Designing a minibinder against a winged helix regulator

The target is a winged helix family transcriptional regulator from Chloroflexota.

Target sequence: MSSDDTSGLKISNVTIDREGRQVYCCGQPVELTWLQFNLLVYLCDNANRVCFYDELLEHAWHYDPDPGDWPIVRLAISRLRKSFQDCLNCKGVSLQIRTVRQIGYSVQISKSSQTGNM

Starting binder sequence: QNYSRPVRALLTRYDKDGILKEKKKPVIARQYIDENGNKRLGDVLDLDLPISEHDEEDPNVAFAEDEDGDMYVIRAQ

Structure prediction before any mutation:
């Protein structure tokens, strides 16, 4: 069973176009850097579980993991959250990045299955 | 009045796209106590690099950004 939707992924009011590397929230483009896009896609592909710092460094930055680089992950997450700030005003919150202190981050998909609506 | 003292720190520099440019370069930074009693990093003395923000999780870490968009992580030792 193919549960991964890899084309035109839609998470409530956020749409990710993987081929075009474009992100939309309520139809409005969200400007992301190359790094922010990679980080977002990885978190969304692994939603509802904690992505560890070293995991994020390896898969989004393509670094060999080093705890000395953990602060750059925190900075990147902060800036990623900021990029979605204006989007949240259109229909409320649909994309939530949760901090798990000293461990990593998780995207919580807090709403509907494919048949649901939020 | 703020008390500040020099501390040894490590500086790591990334470009605006997150590409590592310099890792764990030894530097001297100032450390001071803010109005809430928390230790904070101030300027990096060797580079005259002003701190733009502090890490919320690790009080020994601060960030700076230069005019080219390079991002600096400074960690007190």
């Amino acid at each position: 069973m193919s549960s991964d939707d890899t084309s035109g992924l839609k998470i409530s009011n956020v749409t990710i176009d993987r081929e075009g590397r474009q992100v939309y929230c309520c139809g409005q483009p969200v400007e992301l850097t190359w790094l922010q896009f990679n980080l977002l896609v990885y978190l969304c592909d692994n939603a509802n579980r904690v992505c560890f710092y070293d995991e994020l460094l390896e898969h989004a930055w393509h670094y060999d993991p080093d705890p000395g680089d953990w602060p750059i992950v925190r900075l990147a997450i902060s800036r990623l959250r900021k990029s979605f700030q204006d989007c949240l005003n259109c229909k409320g919150v649909s994309l939530q990045i949760r901090t798990v202190r000293q461990i990593g981050y998780s995207v919580q998909i807090s709403k509907s299955s494919q048949t649901g609506n939020m | 009045q703020n008390y500040s003292r020099p501390v040894r720190a490590l500086l790591t520099r990334y470009d605006k796209d997150g590409i590592l440019k310099e890792k764990k370069k030894p530097v001297i930074a100032r450390q001071y106590i803010d109005e809430n009693g928390n230790k904070r990093l101030g300027d990096v003395l060797d580079l005259d690099l002003p701190i733009s923000e502090h890490d919320e999780e690790d009080p020994n870490v601060a960030f700076a950004e230069d005019e080219d968009g390079d991002m600096y992580v400074i960690r007190a030792q």

All structures here are computed models, and the binding outcomes are predictions drawn from them, not measurements.

The first mutant is Phe63→Ile/Glu65→Arg. In the starting binder, our initial incumbent, these strand residues face target helices: Phe63 rests against Pro71 and Leu75, and Glu65 forms a salt bridge with Arg79. Predicted affinity falls sharply, and the mutant has no reliable docked position. Arginine may repel Arg79, and isoleucine may cover less surface than the ring, but the effects cannot be separated.

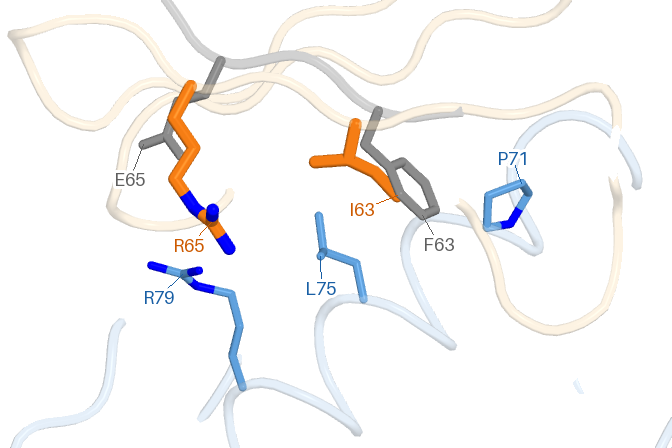
Phe63→Ile/Glu65→Arg, with old side chains gray, new ones orange, and target Pro71, Leu75 and Arg79 blue. In every panel, a dashed line is a polar contact in that particular model; a bond that most other predictions lack is treated as absent in the text.

Gly18→Leu/Ile19→Trp changes a loop where the glycine backbone hydrogen-bonds to target Tyr63, which Ile19 only grazes. This binder is predicted to grip far worse. No convincing complex emerges, perhaps because the loop cannot accommodate the bulk or needs glycine's flexibility.

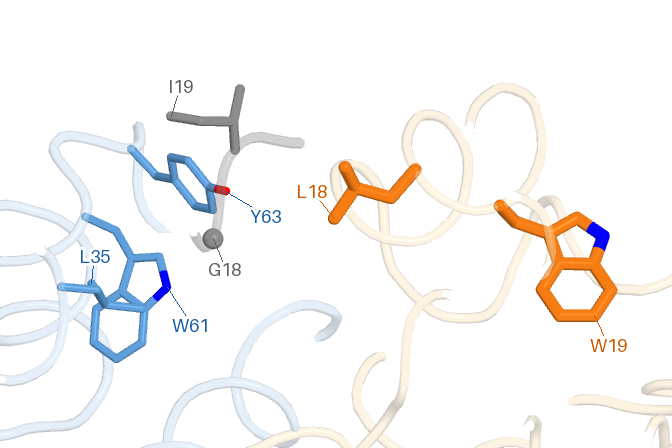
Gly18→Leu/Ile19→Trp overlaid on the incumbent's pose, near target Leu35, Trp61 and Tyr63.

In Lys23→Asp/Gly69→Gln, the old loop lysine pairs with target Asp66, while the strand glycine has no lasting contact. Carrying both mutations, the binder is expected to be stronger, and becomes the incumbent. Asp23 gives up the salt bridge, but Gln69 makes a backbone hydrogen bond to target Arg79. Binder Lys16 and Asp17 also gain hydrogen bonds to target Thr33 and Trp34, which may outweigh the loss.

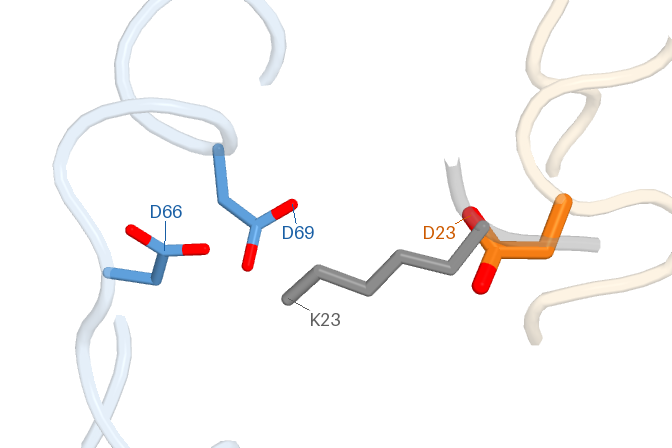
Lys23→Asp with target Asp66 and Asp69.

Lys16→Thr/Phe63→Val alters the loop lysine lying against target Thr33 and the ring covering target Pro71 and Leu75. The modeled complex is much less stable, with no dependable arrangement. Both replacements are short and branched, and may not reach their partners.

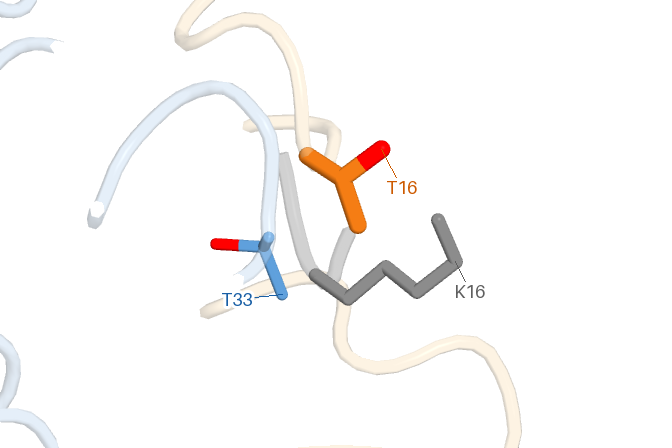
Lys16→Thr beside target Thr33.

Asp17→Met/Ala64→Tyr replaces an aspartate that leans on target Trp34 and bonds to its backbone, plus a strand alanine that brushes target Arg79. Computed affinity drops steeply, leaving the binder's placement uncertain. Methionine is a poor substitute for a hydrogen-bonding carboxylate, and tyrosine may crowd its neighbors.

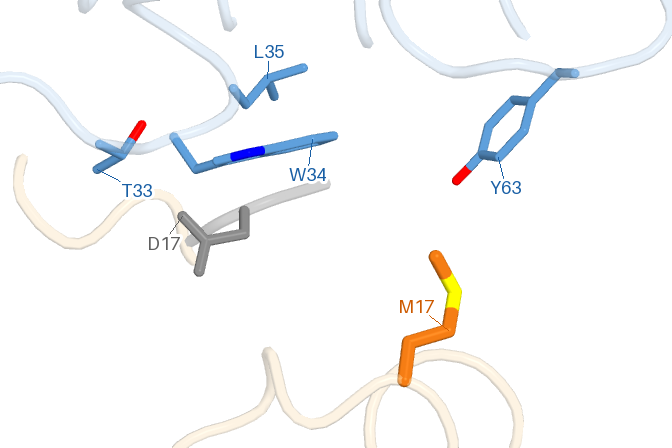
Asp17→Met overlaid on the incumbent's pose, near target Thr33, Trp34 and Leu35.

Ile19→Phe/Glu57→Trp involves two loops. Ile19 skims target Tyr63, while Glu57 pairs with target Arg74, touches Arg101 and bonds to the Gln102 backbone. The predicted grip is far worse, and no clear binding mode appears. Losing an acid beside the target's arginines is a plausible cause, though phenylalanine could contribute.

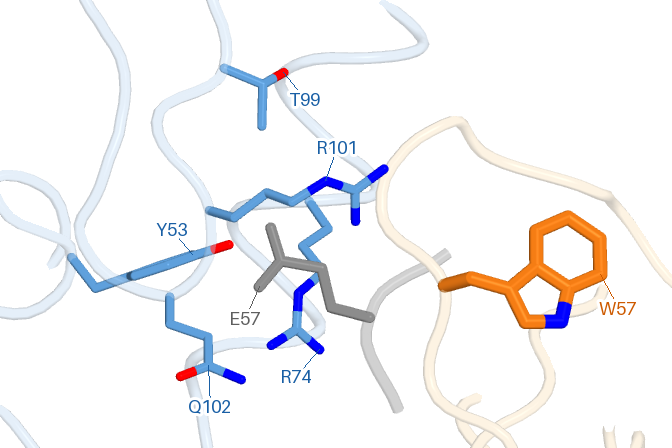
Glu57→Trp among target Tyr53, Arg74, Arg101 and Gln102.

Asp55→Ser/Val73→Ile changes another loop acid paired with target Arg74, and a strand valine seated on target Pro71 and Ile72. This mutant is expected to bind far more weakly than the incumbent. Its contacts cannot be assigned reliably, but serine lacks the charge for a salt bridge, and isoleucine needs more room.

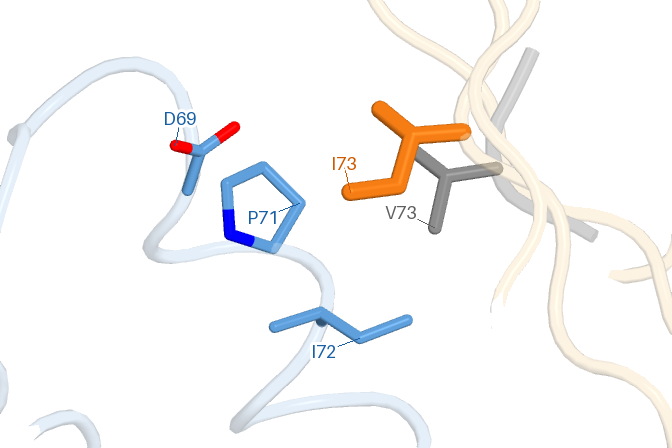
Val73→Ile with target Asp69, Pro71 and Ile72.

Asp55→Tyr/Glu57→Asn swaps both of those Arg74 partners together. The complex is predicted to be much less stable and has no trustworthy geometry. Both replacements are neutral, again suggesting that this part of the target favors negative charge.

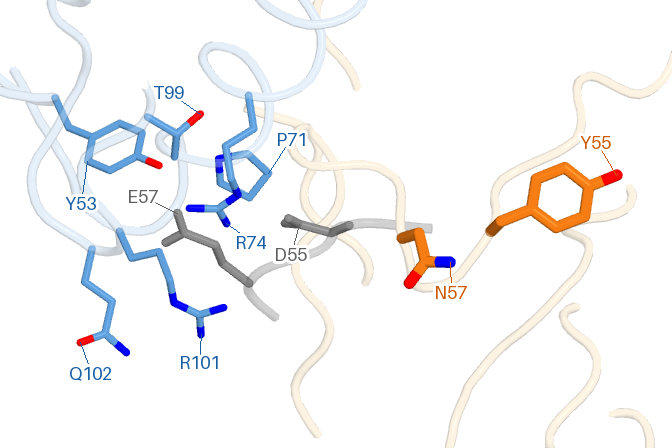
Asp55→Tyr/Glu57→Asn overlaid on the incumbent's pose, near target Arg74, Arg101 and Gln102.

Asn2→Pro/Ile28→Thr changes a loop residue and a strand residue, neither in regular contact with the target. Predicted affinity increases, and both mutations are carried forward. The new residues also stay off the interface, yet binder Glu56 gains a backbone hydrogen bond to target Arg101, and Glu57 bonds to target Tyr53. The effect seems indirect, and the contacts do not reveal how it arises.

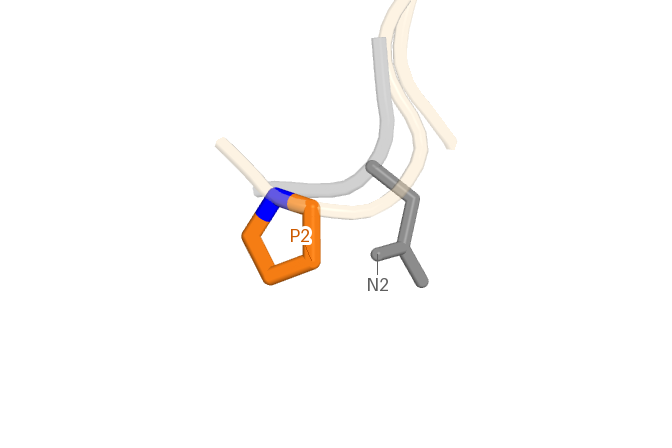
Asn2→Pro, with no target residue close enough to draw.

Met71→Thr/Val73→Ile sits on one strand. In the incumbent, Met71 reaches target Leu35, Ile72, Leu75 and Arg79, while Val73 meets Pro71 and Ile72. The modeled binder grips far worse. Each new residue touches only target Ile72, and binder Lys16, Asp17 and Gly18 lose their hydrogen bonds to the target. Binder Lys24 picks up target Asp66 and binder Glu53 meets target Leu75, apparently too little to offset the thinner hydrophobic packing.

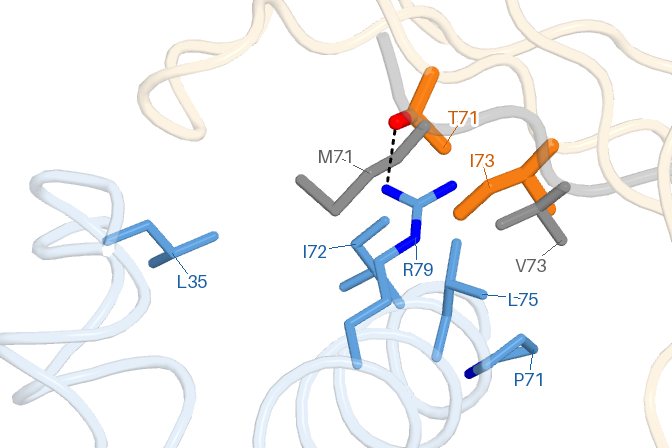
Met71→Thr/Val73→Ile with target Leu35, Pro71, Ile72, Leu75 and Arg79.

Val73→Ile now comes alone, adding a carbon beside target Pro71 and Ile72. Predicted binding is about the same, so the incumbent stays. Isoleucine keeps valine's contacts. That tolerance points to Met71→Thr as the main problem in the previous mutant and, less directly, to Asp55→Ser in the earlier pairing.

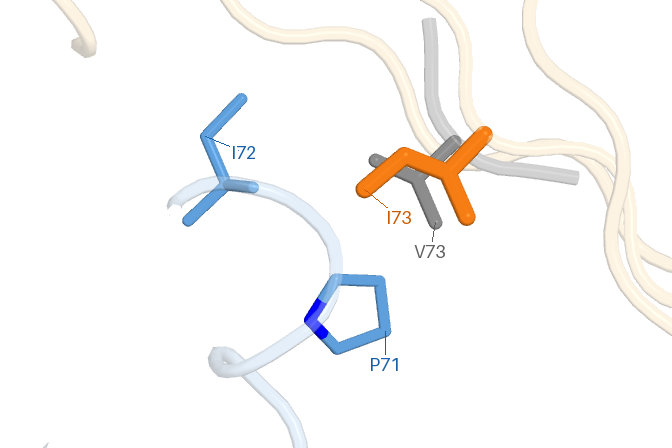
Val73→Ile against target Pro71 and Ile72.

Glu53→Tyr replaces a strand glutamate that hydrogen-bonds to target Ser78 and forms a salt bridge with Lys82. The computed complex is less stable. Tyrosine keeps the hydrogen bond and lies against target Leu75 and Ser78, while binder Gln69 gains a bond to target Arg79. The lost charge pair is probably worth more than these additions.

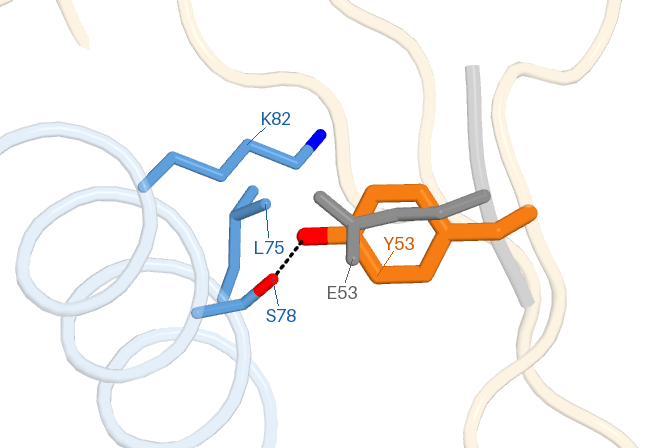
Glu53→Tyr with target Leu75, Ser78 and Lys82.

Tyr14→Trp changes a first-strand ring that touches target Tyr63 and Ile72 and hydrogen-bonds to Asp69. Predicted affinity rises, making this the incumbent. Trp14 stays against Ile72 and now hydrogen-bonds to Tyr63, while binder Gly18 and Leu20 lose their backbone bonds to that tyrosine. The larger ring may fill the site better while still offering a hydrogen bond donor.

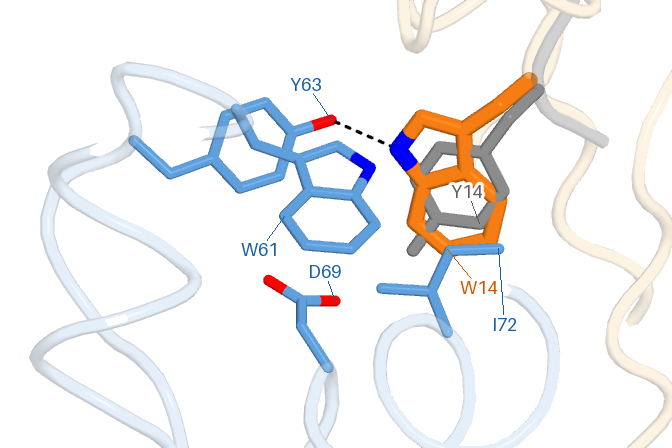
Tyr14→Trp among target Trp61, Tyr63, Asp69 and Ile72.

Phe63→His/Asp70→His alters the ring over target Pro71 and Leu75, plus a strand aspartate with no persistent target partner. The expected grip is much poorer, with no well-defined docking. Histidine may be too small and polar for this patch, although the mutation at position 70 could also matter.

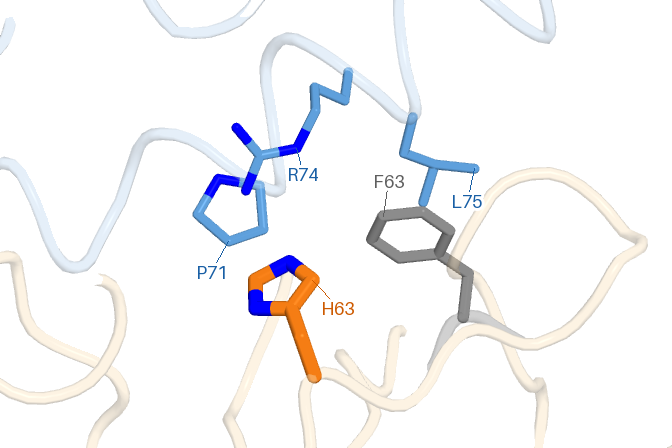
Phe63→His overlaid on the incumbent's pose, near target Pro71, Arg74 and Leu75.

In Lys16→His/Arg75→Gln, the old lysine has a backbone hydrogen bond with target Thr33, and the strand arginine bonds to the backbone of target Gly68. The mutant is predicted to be a far weaker binder and cannot be placed with confidence. Glutamine may lack arginine's reach, or histidine may unsettle the loop.

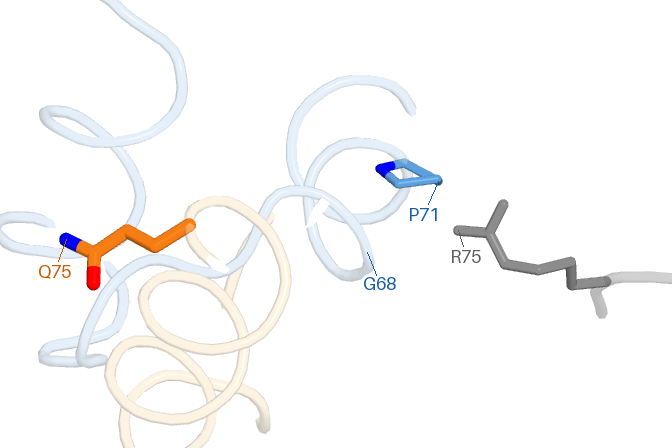
Arg75→Gln overlaid on the incumbent's pose, near target Gly68 and Pro71.

Lys16→Met/Phe63→Leu revisits the lysine on target Thr33 and the ring on target Pro71 and Leu75. The modeled complex is far less stable, and its geometry is uncertain. Leucine may not reproduce a broad aromatic face, or lysine's charge may matter in ways its contacts do not show.

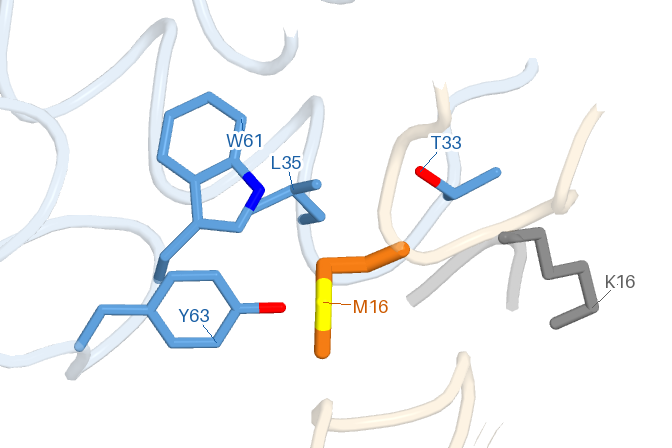
Lys16→Met with target Thr33, Leu35, Trp61 and Tyr63.

Asp17→Leu/Phe63→Val changes that same ring and the aspartate bonded to the target's Trp34 backbone. Predicted affinity decreases greatly, and no credible complex forms. Leucine's side chain cannot hydrogen-bond, and valine probably leaves a packing gap; either could be responsible.

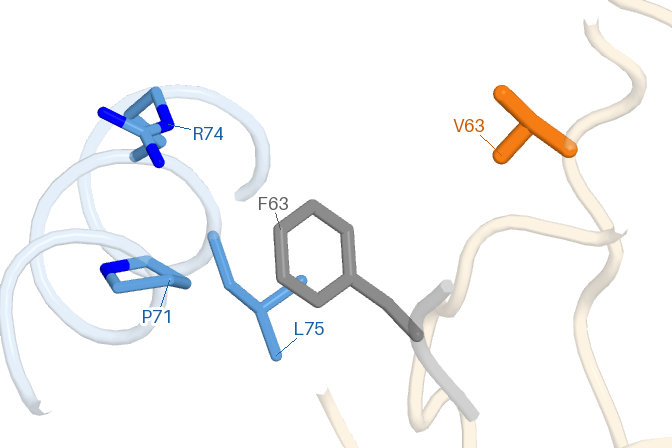
Phe63→Val overlaid on the incumbent's pose, near target Pro71, Arg74 and Leu75.

The best design overall carries Asn2→Pro/Tyr14→Trp/Lys23→Asp/Ile28→Thr/Gly69→Gln. It is predicted to bind far better than the start, with a confidently modeled interface.

Final binder sequence: QPYSRPVRALLTRWDKDGILKEDKKPVTARQYIDENGNKRLGDVLDLDLPISEHDEEDPNVAFAEDEDQDMYVIRAQ

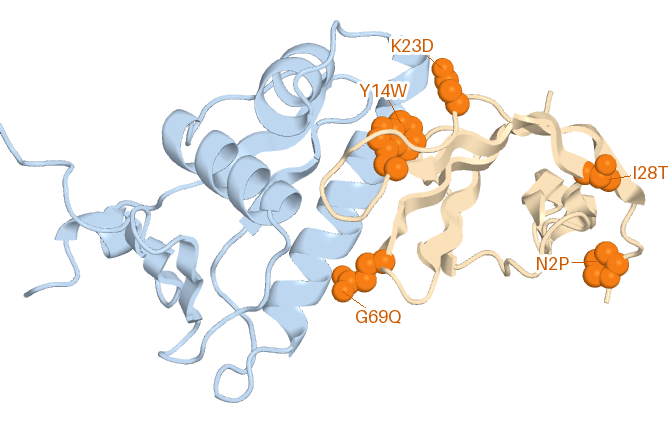
The final complex, with the target pale blue, the binder pale orange, and side chains that differ from the start as orange spheres.

The predictions favor a binder that covers target Pro71, Ile72 and Leu75 with hydrophobic strand residues: Val61, phenylalanine at 63, a long methionine at 71, and valine or isoleucine at 73. At position 14, tryptophan is preferred to tyrosine, combining packing on target Ile72 with a hydrogen bond to Tyr63.

Around that center, they favor acids facing the target's basic residues: Glu53 for Lys82, Asp55 and Glu57 for Arg74, and Glu65 for Arg79. Binder Lys16, Asp17 and Arg75 add hydrogen bonds to target Thr33, Trp34 and Gly68, respectively. The models suggest avoiding neutral or positive replacements for those acids, smaller residues at 63 and 71, and extra hydrophobic bulk in the loop from 16 to 19. Most of these warnings come from paired mutations, so they are less certain for any one position than the isolated preferences for Trp14 and Glu53.